The target is a Streptomyces protein of the RidA family. The site in question is a largely helical surface bordered by loops, where small and hydrophobic side chains lie among polar and acidic ones.

Target sequence: MADLTHITGQAPHLPGAVRAGDLIVTSGIVDPAIFQDVPPPSFRDQAQAALAQLLSFVTEAGGSADSVLRVEAYIGRAEDHSEWNEVYTAVWPVPGPARTTVVTSFAIPGIKIEMQAIAVRS

The starting design was a 65-residue minibinder: NSKFSKNYREFYKKLLKILLKAFKGELNKEEFKEAVEELLEEAEEKGLDVSQVAKRMRKIVKKYQ

Nothing here was measured in the lab; both the structures and the binding effects are computational predictions.

The binder met the target mainly through its first and third helices. Each mutant was made from, and compared with, the best design so far, called the reference.

With F23I, the binder's predicted association with the target deteriorated. Phe23, in binder helix 1, had rested against the target's Ala65, and the mutant could not be placed with confidence. The shorter, branched isoleucine may have been a poor fit for that loop.

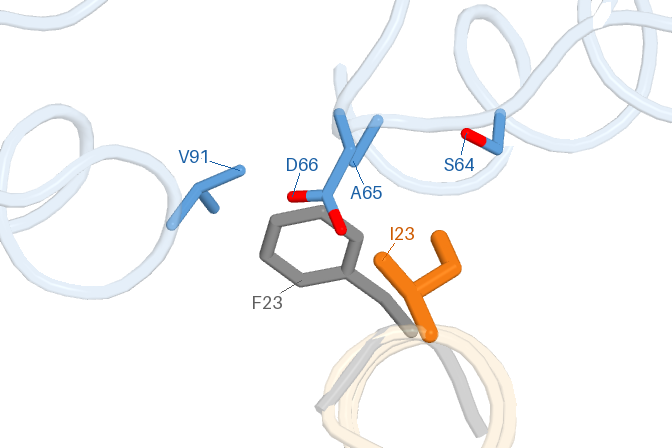
F23I beside target Ser64, Ala65, Asp66 and Val91, with the old side chain gray, the new one orange and target residues blue. The close-ups each come from a single predicted structure, whose polar contacts are dashed; the description keeps to bonds found in a majority of the models.

M57F on the binder brought predicted binding down from the reference. Met57, in helix 3, had only grazed the target's Ser56, and no reliable pose emerged with phenylalanine. So faint a contact does little to explain the loss.

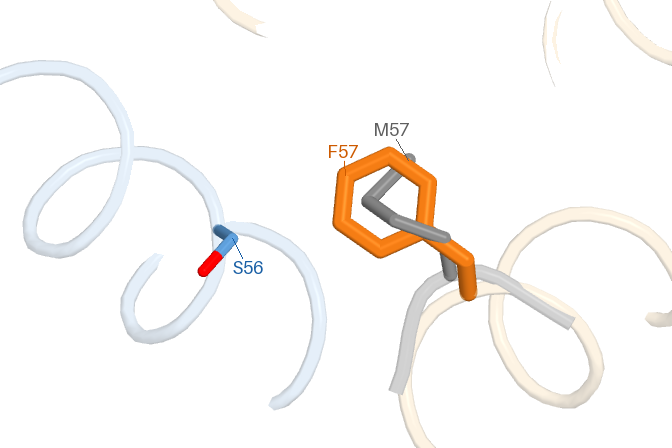
M57F near target Ser56.

In the F23M mutant, modelled recognition of the target was poorer. Methionine is hydrophobic and flexible, but putting it in place of the ring beside target Ala65 left the binding mode uncertain. Together with isoleucine, it suggested that hydrophobicity alone was not enough here.

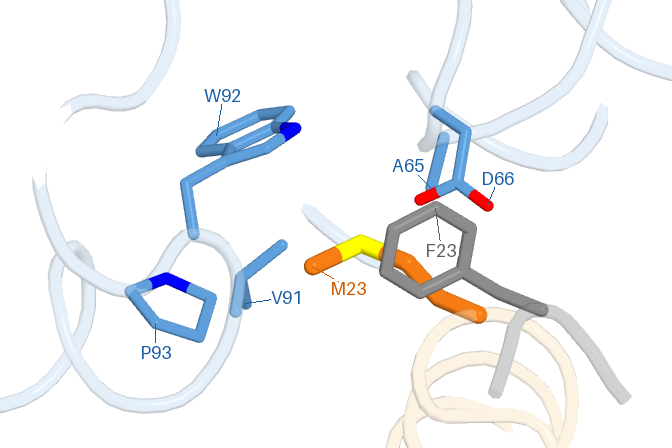
F23M with target Ala65, Asp66, Val91, Trp92 and Pro93.

Under F4L+Q52L, computed binding was far worse. Binder Phe4 in helix 1 had leaned on target Val38, while Gln52 in helix 3 had hydrogen-bonded to the backbone of target Gly9. Leucine offers neither a ring nor a polar tip, and the mutant had no dependable pose. Either swap, or both, could have been responsible.

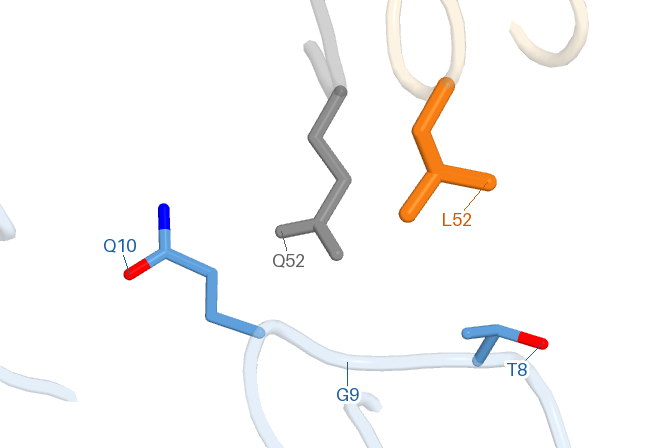
Q52L beside target Thr8, Gly9 and Gln10.

With Y8N+R9D, predicted association deteriorated sharply. In binder helix 1, Tyr8 had covered target Pro32 and Ala33 and hydrogen-bonded to the latter's backbone, and Arg9 had formed a salt bridge with target Asp45. The mutant's placement was unresolved. Losing the ring and setting an acid opposite an acid are both plausible causes.

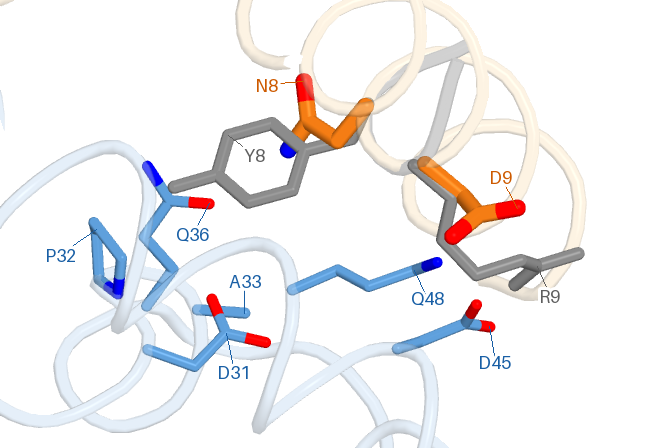
Y8N+R9D laid onto the earlier design's pose, near target Pro32, Ala33 and Asp45.

Y12D on the binder sent predicted binding far below the reference. Tyr12, in helix 1, had lain across target Pro32, Ala49 and Gln53, and no convincing complex was found with aspartate. A short, charged side chain would probably cover little of this patch and be costly to take out of water.

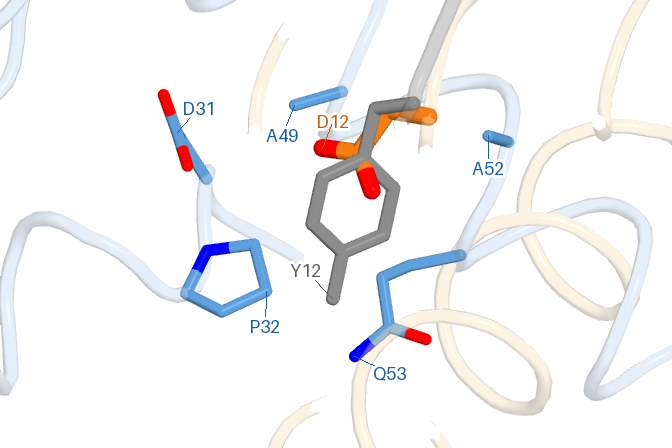
Y12D laid onto the earlier design's pose, near target Pro32, Ala49 and Gln53.

In the K59Q mutant, computed recognition was poorer. Lys59, in binder helix 3, had lain against target Glu60 and formed a salt bridge with it. The mutant's pose was uncertain, but glutamine is neutral, so the missing charge pair is a likely cause.

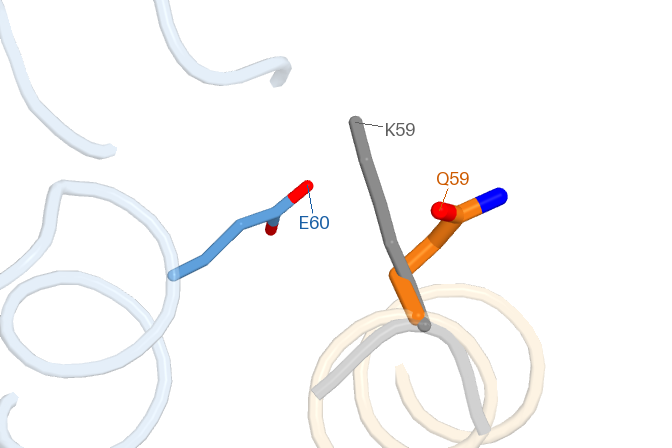
K59Q opposite target Glu60.

Under F4Y, predicted binding was better, and this mutant became the reference. Tyrosine kept the ring against target Val38 and added a hydroxyl. Elsewhere, binder Lys63 gained a hydrogen bond to the backbone of target Glu60, and binder Gln52 lost its bond to target Gly9. That exchange does not clearly explain the gain.

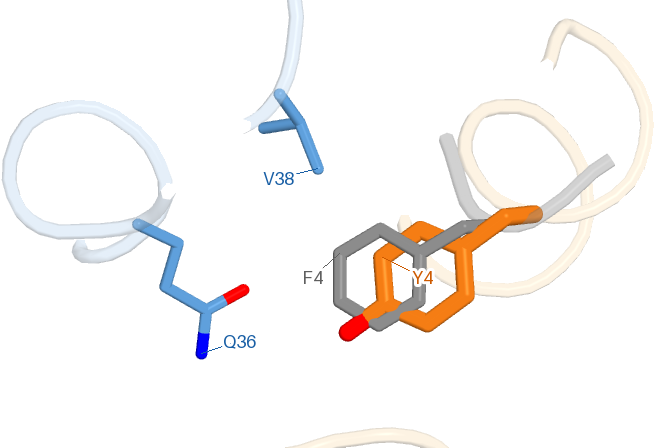
F4Y beside target Gln36 and Val38.

With I60N, modelled association deteriorated greatly. Ile60, in binder helix 3, had nestled against target Ser56, Thr59 and Glu60, and asparagine gave no trustworthy pose. Even polar residues have carbon surfaces to pack against, and isoleucine probably suited these better than an amide did.

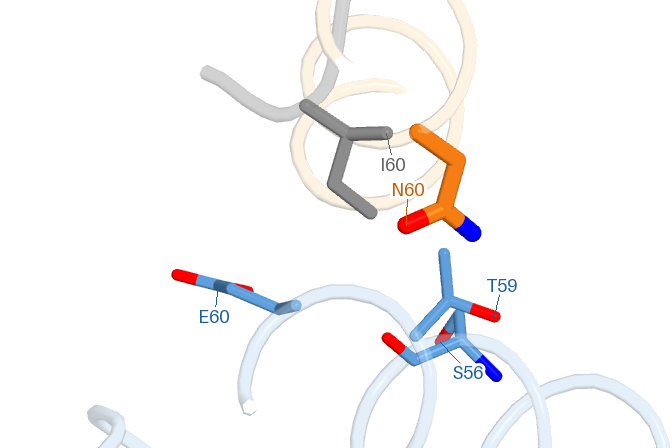
I60N with target Ser56, Thr59 and Glu60.

F23D on the binder raised predicted binding and was carried forward. In the reference, Phe23 had touched target Leu55, Ser64 and Ala65. Aspartate instead hydrogen-bonded to target Ser64 and the backbone of Ala65 and Asp66, fitting closely against those last two. A carboxylate can accept bonds from hydroxyls and backbone amides far better than phenylalanine, isoleucine or methionine can. That apparently outweighed the like charge of target Asp66 nearby.

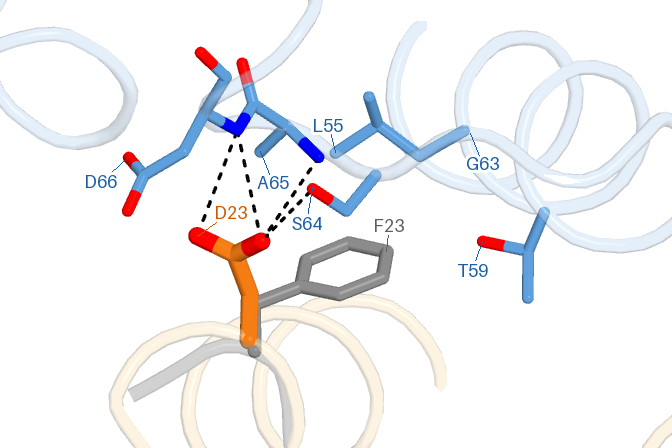
F23D with target Leu55, Ser64, Ala65 and Asp66.

In the Y12L mutant, predicted recognition was far poorer. The binder's tyrosine had been sitting on target Pro32 and Ala49, and leucine left the complex poorly defined. Since both a charged and a hydrophobic replacement fared badly, the reach and flat shape of tyrosine probably mattered.

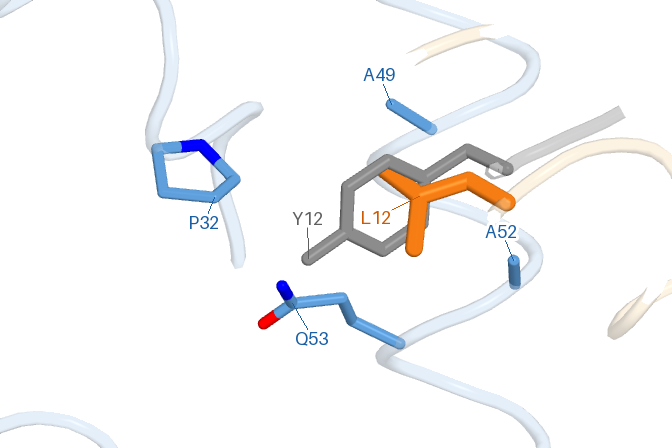
Y12L near target Pro32, Ala49, Ala52 and Gln53.

Under R56M, computed binding was much worse. Arg56, in binder helix 3, had hydrogen-bonded to target Gln53 and Ser56, lain along Ser56, Phe57 and Glu60, and formed a salt bridge with Glu60. No reliable placement was found for the mutant. Methionine keeps a long chain but lacks the charged head, which likely anchored this network.

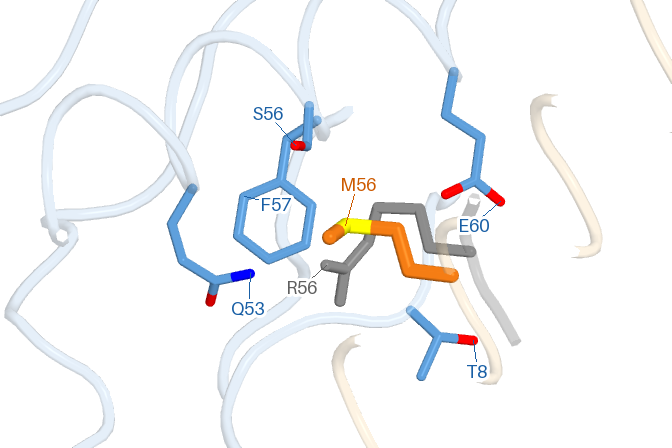
R56M among target Gln53, Ser56, Phe57 and Glu60.

With R9F+K59S, predicted association fell steeply. The binder's new Phe9 met target Pro41 in place of Asp45, and its Ser59 scarcely reached target Glu60. Both positions lost their salt bridges, a plausible cause, though the cost cannot be divided between the swaps.

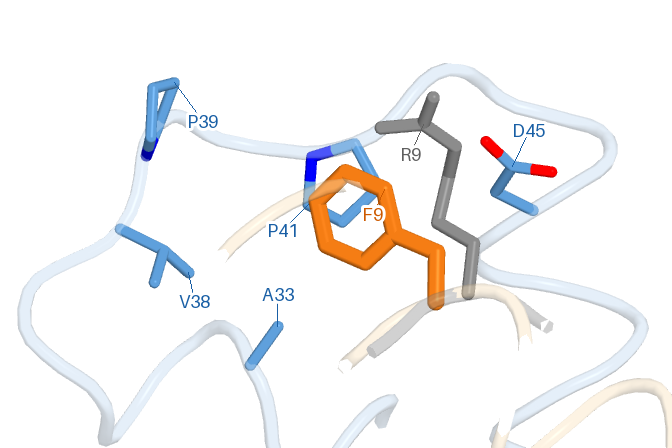
R9F near target Val38, Pro39, Pro41 and Asp45.

Y8D on the binder left modelled binding far below the reference. Tyr8 had spread over target Pro32, Ala33 and Gln36, and the mutant could not be positioned reliably. Replacing a broad ring with a small acid presumably gave up that packing.

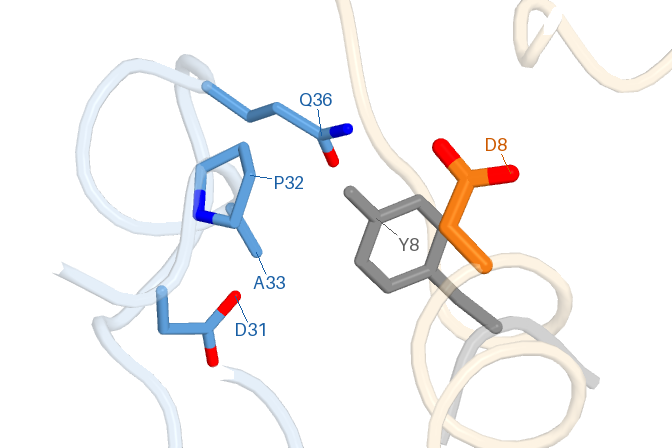
Y8D beside target Asp31, Pro32, Ala33 and Gln36.

In the K3E+A35E mutant, predicted recognition was better, and both swaps joined the reference. Neither binder position 3, in helix 1, nor 35, in helix 2, touched the target consistently before or after, so contacts do not explain the gain. Overall charge or helix stability may have played a part, and neither swap can take the credit alone.

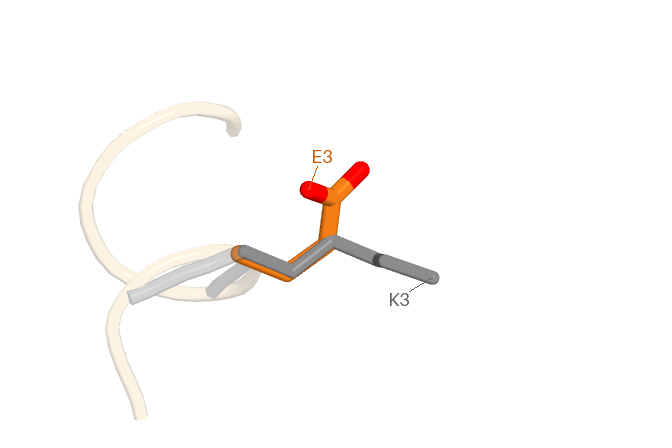
K3E, with no target residue close enough to be drawn.

Under E44R+K59R, computed binding was about the same, and the reference was kept. Binder position 44, in helix 2, had no lasting target contact either way. Binder Arg59 retained the salt bridge to target Glu60 and added packing there, while binder Leu16 lost touch with target Gln48. Either positive side chain seemed workable at position 59.

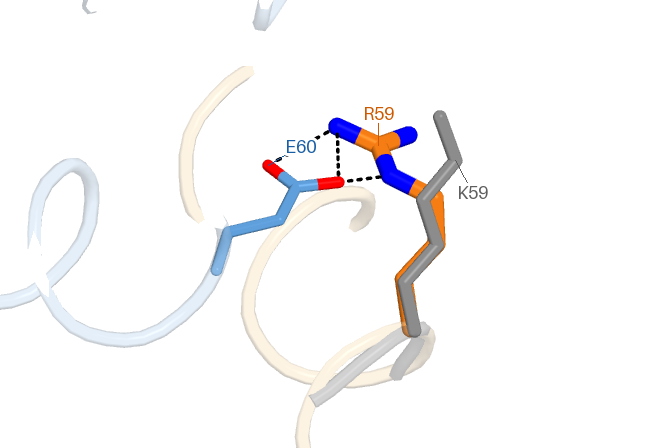
K59R opposite target Glu60.

With L40I, predicted association deteriorated. Neither side chain at this helix 2 position engaged the target steadily, yet binder Asp23 lost its hydrogen bond to the backbone of target Ala65 and its packing against Asp66. Isoleucine branches closer to the backbone than leucine and may have shifted the binder's helices.

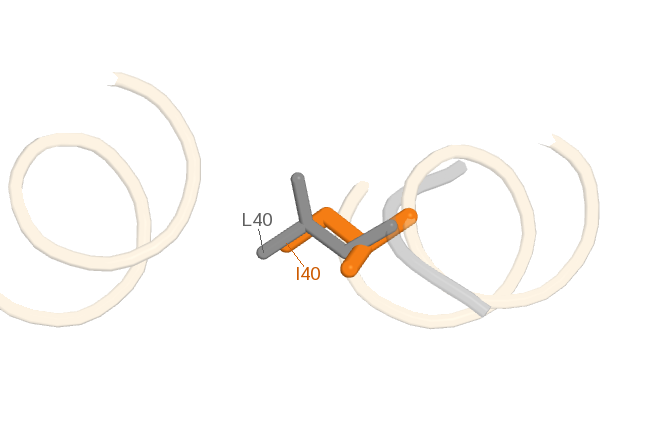
L40I, with no target residue near enough to show.

Y8S on the binder lowered predicted binding. Serine kept none of the ring's contacts with target Pro32, Ala33 and Gln36. Binder Tyr4 moved from target Val38 to Gln36, binder Tyr12 picked up target Ala52, and the backbone of binder Asp49 lost a hydrogen bond to target Gln36. The rearrangement apparently could not make up for the missing ring.

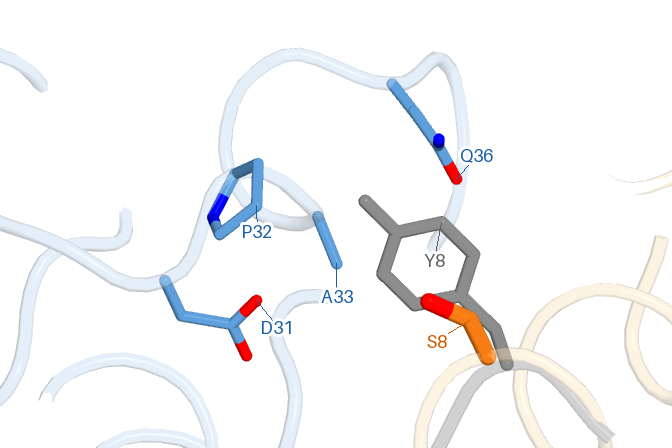
Y8S beside target Asp31, Pro32, Ala33 and Gln36.

In the D23E+I60Q mutant, modelled recognition was much poorer, with no dependable pose. The longer glutamate may have mismatched the target's Ser64 to Asp66 loop, while glutamine put an amide where isoleucine had met target Thr59 and Glu60. Given the result for I60N, the second swap might account for the loss by itself.

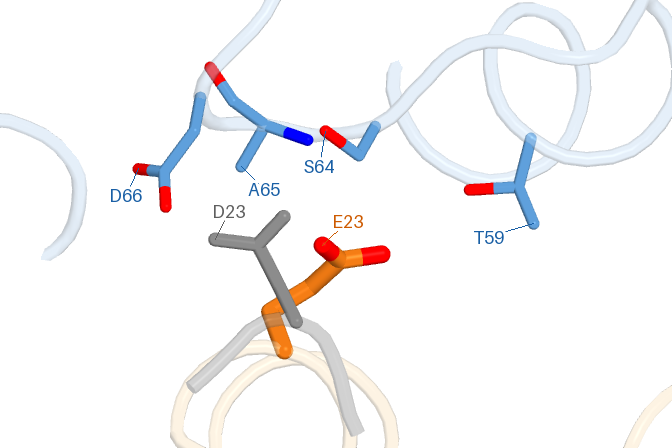
D23E near target Thr59, Ser64, Ala65 and Asp66.

The best design overall carried K3E+F4Y+F23D+A35E. It was predicted to bind far better than the start, and its interface was modelled with confidence.

Final sequence: NSEYSKNYREFYKKLLKILLKADKGELNKEEFKEEVEELLEEAEEKGLDVSQVAKRMRKIVKKYQ

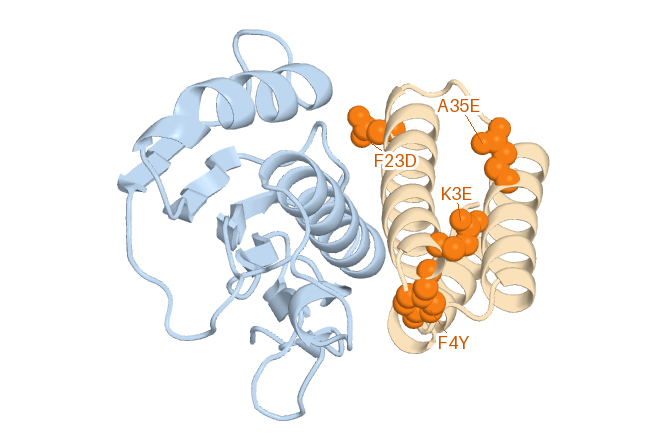
The whole final complex, with the target pale blue, the binder pale orange and side chains that differ from the start as orange spheres.

For this target, the predictions favored aromatic rings along binder helix 1: Tyr8 and Tyr12 over the patch around target Pro32, and Tyr4 against target Val38, where in the final model it also hydrogen-bonded to Gln36. Binder leucines 15, 16, 19 and 20 covered the neighbouring surface, including target Leu51, Ala52, Leu55 and Val91, though they were never varied. At binder position 23, an aspartate bonding to the target's Ser64 to Asp66 loop was preferred to the hydrophobic residues tried.

The predictions also favored positive charge opposite the target's helical acids, with binder Arg56 and a lysine or arginine at 59 facing target Glu60, and hydrophobic Ile60 packed alongside. Binder Arg9, facing target Asp45, fitted the same pattern, though it was only changed together with another swap. They weighed against shrinking the rings at 8 and 12, removing those positive charges, or making position 60 polar. Positions off the interface also deserved care, since even the conservative L40I lowered predicted binding.